Engineer: The target is a GyrI-like domain-containing protein from Bacillales, possibly a single domain of it. The site spans several strands, with neighbouring loops and part of a helix, and the binder is a 121-residue nanobody.

Target sequence: MNMKVDTLPNYRLSYVRQIGPYGPGNIQAMETLKKWAEQNHLLGESAIILGIPQDNPETTLPENCRYDACIVISNEYQIDHSIRETKRI

Starting nanobody: QVQLVESGGGLVQAGDSLRLSCAASGLTISNYLLGWFRQAPGREREFVASIKASGSTYYGTDSVKGRFAISRDNAKNTMYLQMNSLKPEDTAVYYCAAARLDGLYADFGYWGQGTQVTVSS

Predicted starting complex, target first:
Amino acid sequence: MNMKVDTLPNYRLSYVRQIGPYGPGNIQAMETLKKWAEQNHLLGESAIILGIPQDNPETTLPENCRYDACIVISNEYQIDHSIRETKRI
Amino acid sequence: QVQLVESGGGLVQAGDSLRLSCAASGLTISNYLLGWFRQAPGREREFVASIKASGSTYYGTDSVKGRFAISRDNAKNTMYLQMNSLKPEDTAVYYCAAARLDGLYADFGYWGQGTQVTVSS
Repeated sequence: MNMKVDTLPNYRLSYVRQIGPYGPGNIQAMETLKKWAEQNHLLGESAIILGIPQDNPETTLPENCRYDACIVISNEYQIDHSIRETKRI
Repeated sequence: QVQLVESGGGLVQAGDSLRLSCAASGLTISNYLLGWFRQAPGREREFVASIKASGSTYYGTDSVKGRFAISRDNAKNTMYLQMNSLKPEDTAVYYCAAARLDGLYADFGYWGQGTQVTVSS
């Protein structure tokens, strides 16, 4: 599973991307993200998670649709051993 | 069943203003973290603005801050994005979103279908 990093001034998004028809794969991507976040002590009262359908299924072939399961992390959080990526929120 | 419906988009000239509306049903917006996102052609969806249940607001970039204002009318169960001094780079589909409560954290899982904003030079 490929992950990318993108930075906002004080916050980043770590994410898991699913490519394929929107549906059960989106659920799996979100569960994968949540398990990672729990293992890294990121799931708490202030945690913000986003499930972003990046493509319009009416104009994008199902096999090319991108769904990003994301969690907001601080710019100070180290992802030394992670392939996860972040996006601006 | 939760539904978010955006309206108010259109084709305008640079420097114009627009107000987007997001009408919600199936949830009471005063209890949710709400946001506006946008997606330009060929780009990924990006954060524009959010408003907490408390009324606190946040904006995604300096180019949006001062030009855009997020607000809500709890009586109408509707969120707004006032967009002033529009620029061609603001051209995008604009989406409203709401964070559902999932255990101890906020989870932006509710999205509208989007409304197109096109700003010509």

How do they fit together?

Analyst: All structures and binding outcomes here are computed predictions, not measurements. Numbering runs sequentially along each chain, without an antibody scheme.

The nanobody's CDR3 loop lies along a target strand, with A106 and F108 making backbone hydrogen bonds to target A47, I49 and G51. Binder Y105 rests against target K34, L43, A47 and I49, while binder D102 and D107 form salt bridges with that same lysine. In the framework, E44 pairs with target R17 and K87, and F37, R45, F47 and W111 cover target L50 to P53 and I89.

Engineer: Each variant is compared with the parent, the best design so far. Should L104F+Y105H be avoided?

Analyst: Yes, predicted binding drops. In the parent's CDR3, L104 only grazes the target's G44 to S46 loop, while Y105 nestles between the helix and strand. The variant has no reliable placement, so its contacts are unknown, and neither mutation can be blamed alone.

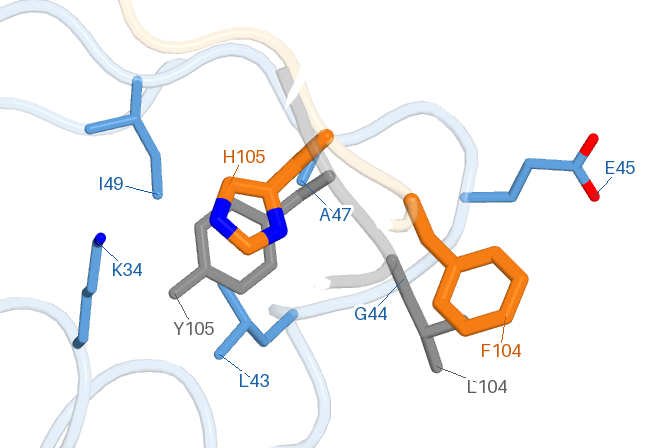
L104F+Y105H near target K34, L43, E45 and I49, with old side chains gray, new ones orange and target residues blue. Here and below, any dashes link polar atoms that lie close in one sampled model; the text follows the consensus of the predictions, so the two can differ.

Engineer: Where does D107E belong: stronger binder, weaker binder or no change?

Analyst: Stronger binder, by prediction, and it becomes the parent. Both acids at this CDR3 position form a salt bridge with target K34 and touch I49. Glutamate's extra methylene may let it reach the lysine more comfortably, though the contacts themselves show no difference.

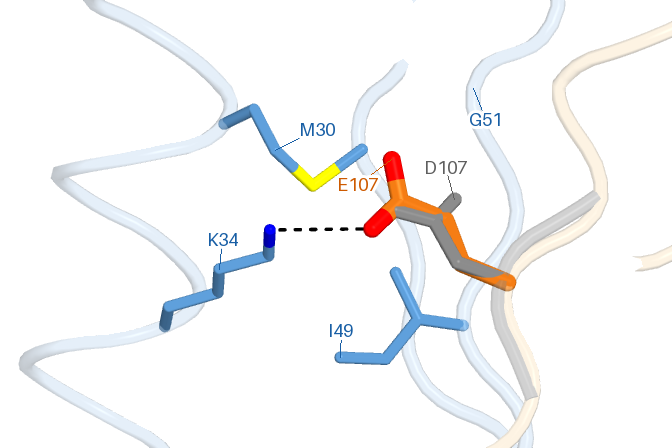
D107E with target M30, K34, I49 and G51.

Engineer: In the model, does E107L tighten or loosen the complex?

Analyst: It loosens it. Leucine still touches target I49 and adds M30, but the salt bridge to K34 disappears and the binder shifts. The added hydrophobic contact apparently cannot replace the charge pair.

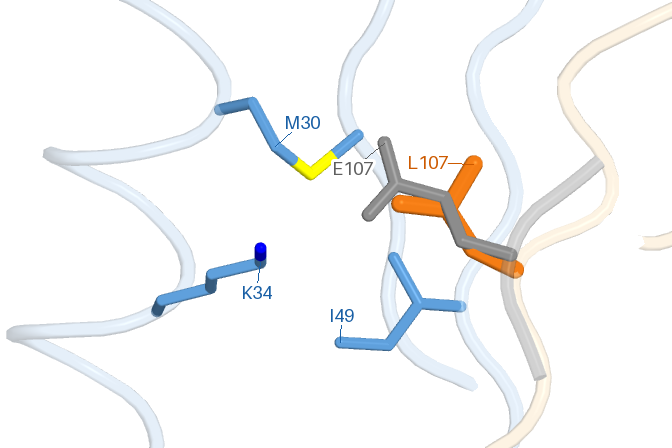
E107L beside target M30, K34 and I49.

Engineer: Good or bad for binding: L104K?

Analyst: Good, in the prediction, and it is carried forward. Leucine and lysine make the same backbone hydrogen bond with target E45. A positive side chain may suit the surroundings of that acidic loop residue better than a greasy one, but no salt bridge appears.

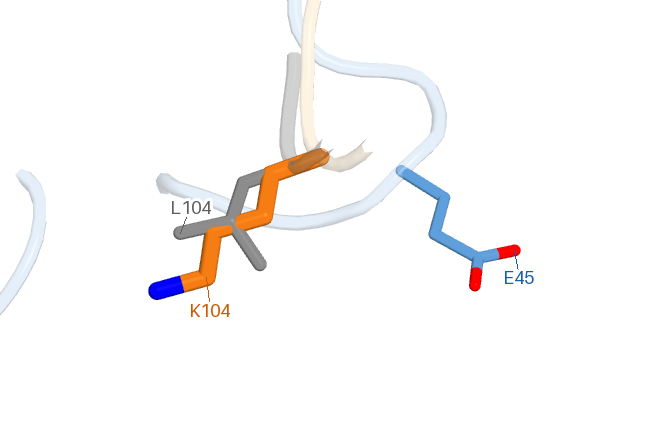
L104K next to target E45.

Engineer: After Y105L+F108L, how well does the nanobody bind?

Analyst: Far less well than the parent, the model predicts. Binder Y105 now hydrogen-bonds to target K34 besides lying against it, and binder F108 covers target I48 and L50. With both rings replaced, no dependable binding arrangement emerges. Leucines may be too small to cover these surfaces, though the two effects cannot be separated.

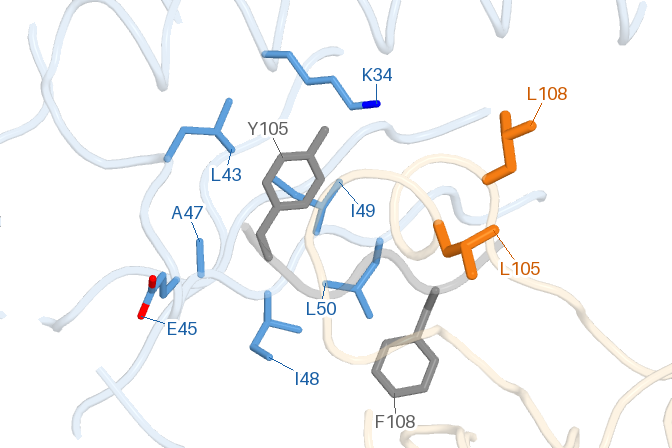
Y105L+F108L laid onto the parent's pose, with target K34, L43, I48, I49 and L50.

Engineer: Is Y105D a mutation to avoid?

Analyst: Yes, computed binding falls sharply. Of tyrosine's target partners, aspartate keeps only A47. The binder moves, and its K104 loses the backbone bond to target E45. An acid might seem a match for target K34, but this one is probably too short and polar to fill the ring's place.

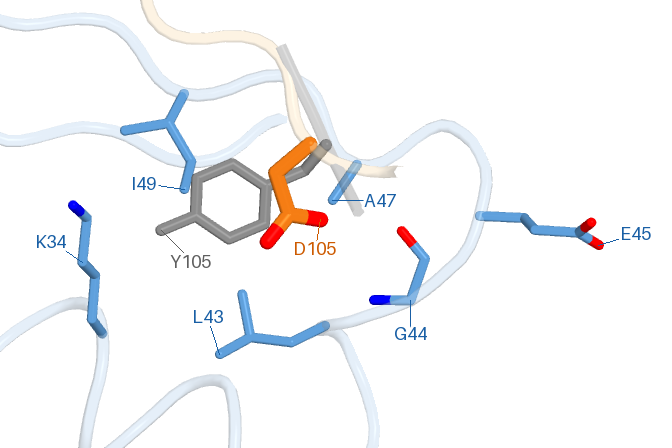
Y105D among target K34, L43, A47 and I49.

Engineer: Sort Y58L into a bin: stronger, weaker or unchanged.

Analyst: Weaker, as modelled. This CDR2 tyrosine leans on target L8 and hydrogen-bonds to its backbone. Leucine, whose side chain cannot make that bond, finds no lasting contact. Elsewhere, binder E44 loses its salt bridge with target K87, which may add to the cost.

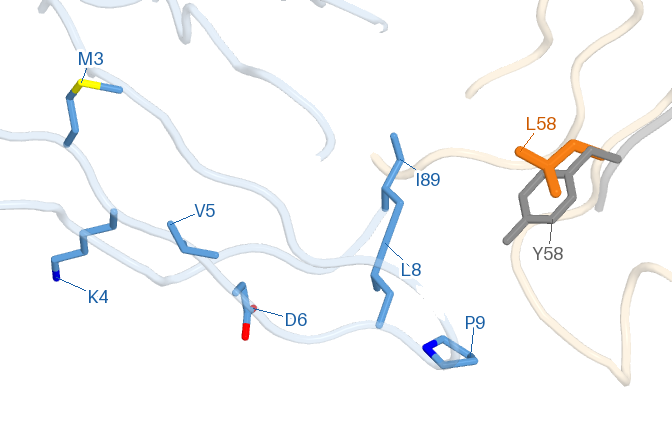
Y58L near target V5, D6, L8 and P9.

Engineer: Does Y105R+F108Y make the modelled complex tighter or looser?

Analyst: Much looser. Arginine hydrogen-bonds to the backbone of the target's L43 to E45 loop but gives up K34 and I49, and the pose changes. Binder Y108 keeps the contacts phenylalanine makes. That points toward position 105 as the cause, although this variant does not isolate it.

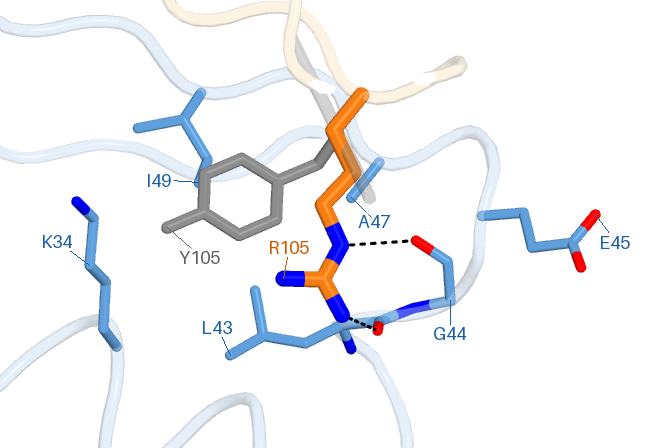
Y105R with target K34, L43, G44 and E45.

Engineer: Is Y58K+Y59W good or bad for binding?

Analyst: It is predicted to be good, and the pair joins the parent. In CDR2, position 58 trades target L8 for Y11, while position 59 leaves target V5 and only brushes Y11. The binder settles differently, bringing framework F37 onto target I89 and F47 onto target Y11. Lysine's long chain can lie against an aromatic ring, and the gain may come from this wider repacking.

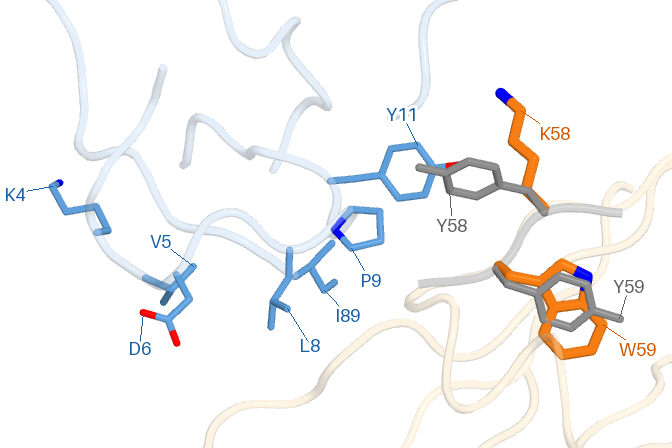
Y58K+Y59W alongside target V5, L8, Y11 and I89.

Engineer: How well does the nanobody bind with E107Y?

Analyst: Much less well, by prediction. Tyrosine lies against target M30 and I49 but cannot form the salt bridge with K34. Binder F37 also comes off target I89, and binder W111 stops resting against target G51. As with leucine, losing the charge seems to outweigh the new contact.

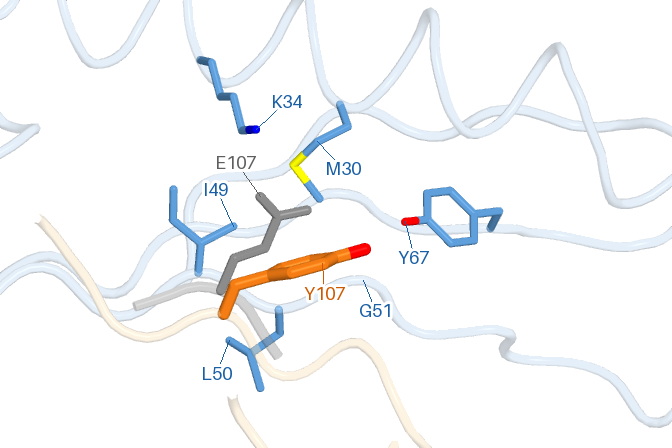
E107Y near target M30, K34, I49 and G51.

Engineer: Should a designer steer clear of Y105F+F108A?

Analyst: Yes, expected binding drops steeply. F105 keeps tyrosine's packing but lacks the hydroxyl to bond with target K34. A108 retains the backbone bonds and target L50 but loses I48. Binder L33 and R45 pick up packing with target I48 and P53, while binder F37 loses I89. The missing hydroxyl, the missing ring or both could be responsible.

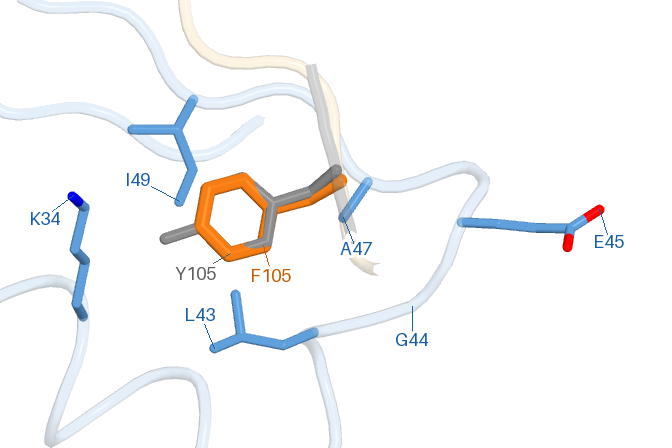
Y105F amid target K34, L43, A47 and I49.

Engineer: Stronger binder, weaker binder or no change: Y105K?

Analyst: A weaker binder in the model. Lysine exchanges all of tyrosine's contacts for a backbone bond to target E45, perhaps partly because target K34 repels it. The nanobody repositions, and although its W111 gains target L50, its Q39 and E44 lose their links to target Q54, and E44 its bridge to R17.

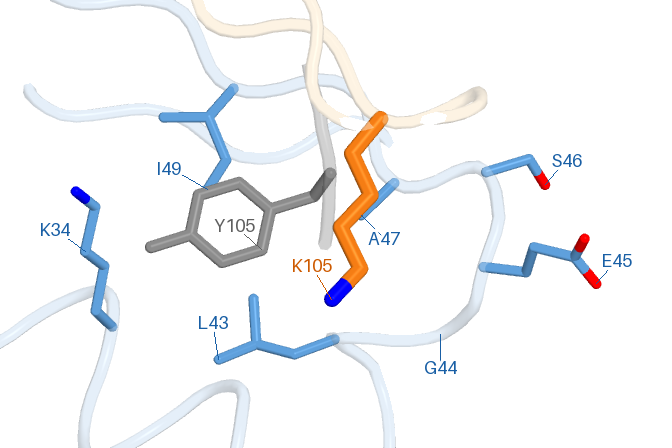
Y105K beside target K34, L43, E45 and A47.

Engineer: Does Y105H tighten or loosen the computed complex?

Analyst: It loosens it. Histidine still meets target L43, A47 and I49, but neither touches nor hydrogen-bonds to K34. The smaller ring seems unable to span the gap to the helix, so aromatic character alone looks insufficient.

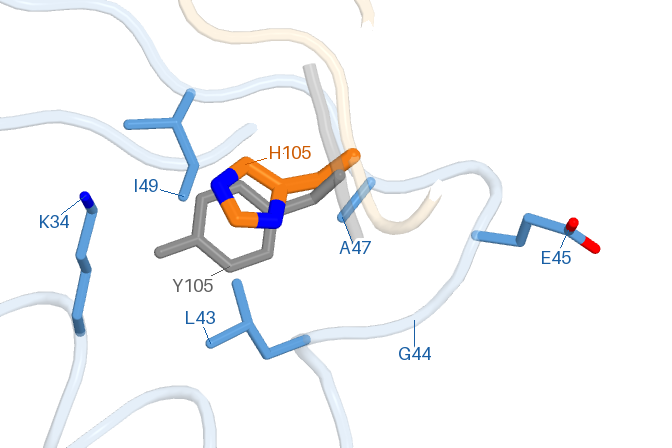
Y105H with target K34, L43, A47 and I49.

Engineer: K58M: good or bad for binding?

Analyst: Bad, according to the prediction. Methionine does not maintain lysine's contact with target Y11. The binder shifts, and its F37 and F47 lose target I89 and Y11 respectively. Since methionine is also long and flexible, lysine's charged tip may matter, though no charged partner is evident.

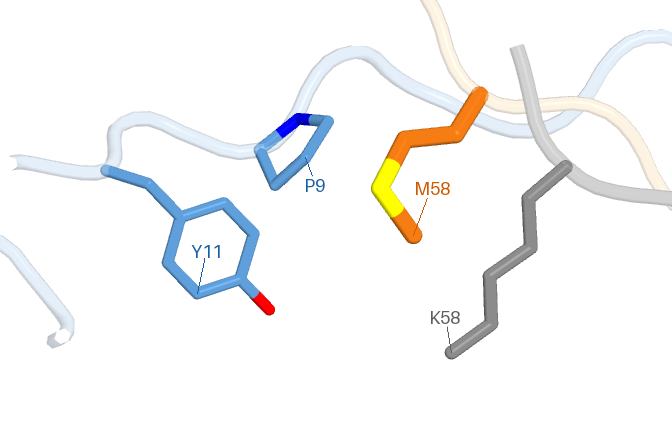
K58M next to target P9 and Y11.

Engineer: After K58Y, how does binding compare with the parent's?

Analyst: It is expected to be far weaker. This restores the original tyrosine while keeping W59, and here tyrosine holds neither target Y11 nor its earlier partner L8. Binder F37 loses target I89 too. K58 therefore appears important alongside W59, while any benefit from W59 itself remains unknown.

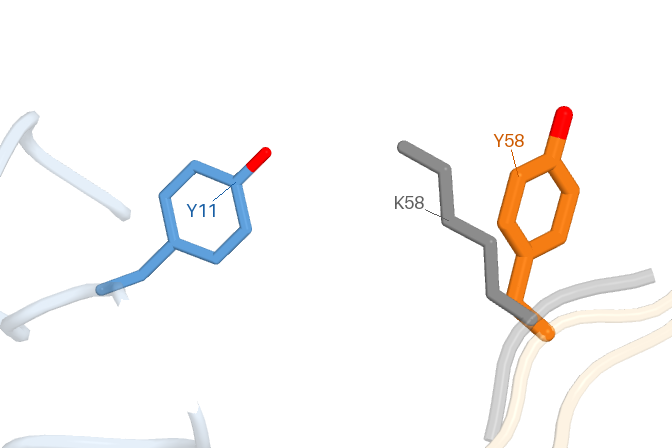
K58Y beside target Y11.

Engineer: Should Y105D+A106T be avoided?

Analyst: Yes, modelled binding drops a long way. Aspartate touches target L43 and I49 but loses K34 and A47, while threonine preserves alanine's backbone bonds. The pose changes, costing framework contacts with target Q54, K87 and I89. Y105D alone is very damaging in an earlier parent, so it may account for much of this.

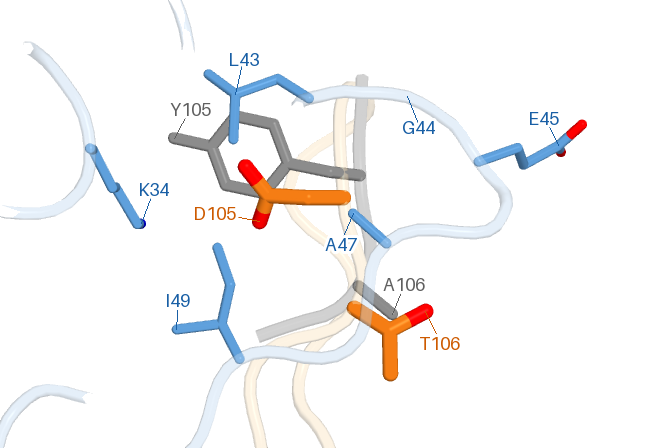
Y105D+A106T near target K34, L43, A47 and I49.

Engineer: Which bin takes E107K: stronger, weaker or unchanged?

Analyst: Weaker, by a large predicted margin. Contact with target I49 survives, but the salt bridge becomes a positive charge beside target K34, and repulsion is the likely penalty. Binder Q39 gains a hydrogen bond to target Q54, while binder F37 slips off I89.

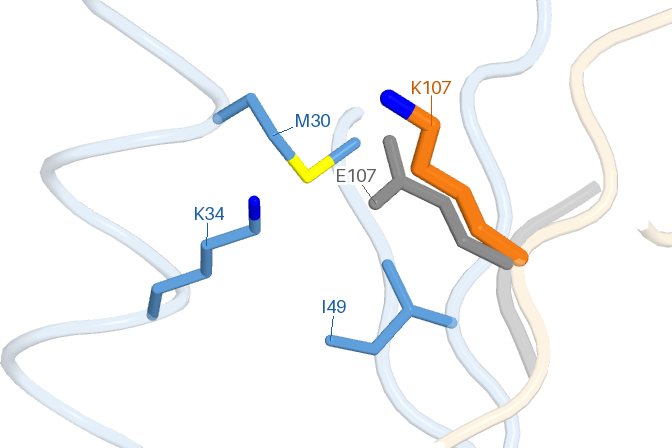
E107K with target M30, K34 and I49.

Engineer: In the model, is the complex tighter or looser with Y105N?

Analyst: Looser. Asparagine hydrogen-bonds to the backbone of target G44 and A47 but leaves K34, L43 and I49, and binder K104 loses its bond to target E45. New polar bonds seem a poor exchange for the ring's broad coverage.

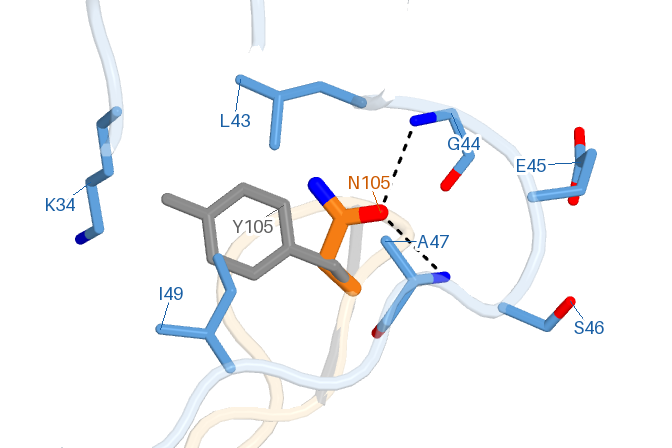
Y105N among target K34, G44, E45 and A47.

Engineer: Good or bad for binding: A106L?

Analyst: Bad, as computed. Leucine keeps the backbone bonds to target A47 and I49 and adds no packing, while binder D102 gains a salt bridge with target K34. These contacts do not explain the decline.

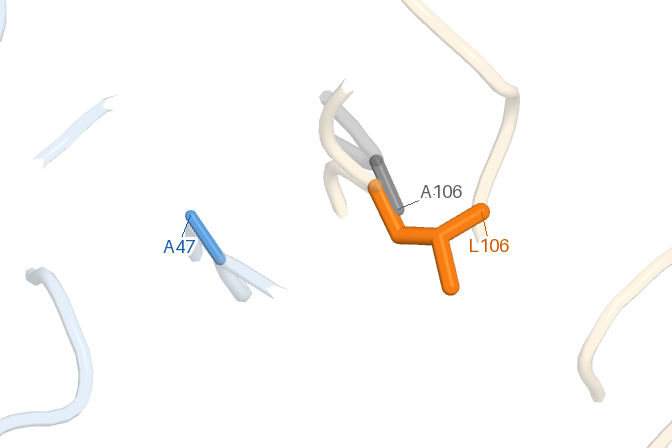
A106L next to target A47.

Engineer: Which design comes out best overall?

Analyst: The one carrying Y58K+Y59W+L104K+D107E. It is predicted to bind far better than the starting nanobody, with a confidently modelled interface.

Final sequence: QVQLVESGGGLVQAGDSLRLSCAASGLTISNYLLGWFRQAPGREREFVASIKASGSTKWGTDSVKGRFAISRDNAKNTMYLQMNSLKPEDTAVYYCAAARLDGKYAEFGYWGQGTQVTVSS

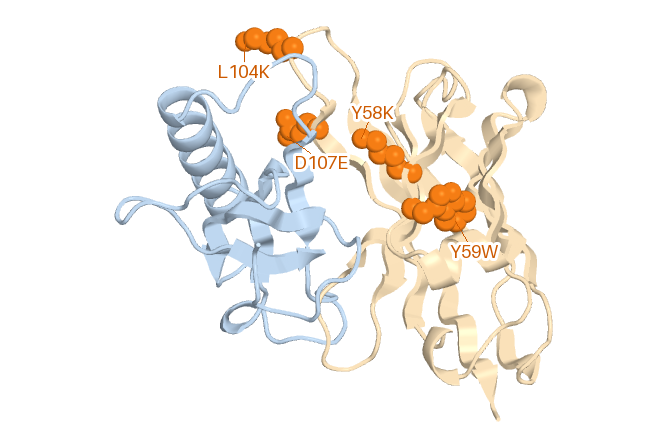
The whole final complex, with the target pale blue, the binder pale orange and side chains that differ from the start as orange spheres.

Engineer: What does this target want from a binder?

Analyst: The predictions favor a CDR3 that pairs its backbone with the target's A47 to G51 strand and holds target K34 from positions 105 and 107. That means tyrosine at 105, for both packing and a hydrogen bond, and an acid at 107, preferably glutamate. Alanine is preferred to leucine at 106, and lysine to leucine at 104. Phenylalanine at 108 covers target I48 and L50, though its replacements come only in paired mutations.

Outside CDR3, they favor K58, with W59 beside it, against target Y11. The unmutated framework supplies F37, F47 and W111 for packing, Q39 and R45 for hydrogen bonds, and E44 for salt bridges with target R17, R66 and K87.

They disfavor smaller or charged residues at 105, uncharged or positive ones at 107, and methionine or tyrosine in place of K58. New contacts picked up nearby do not make up for letting go of target K34.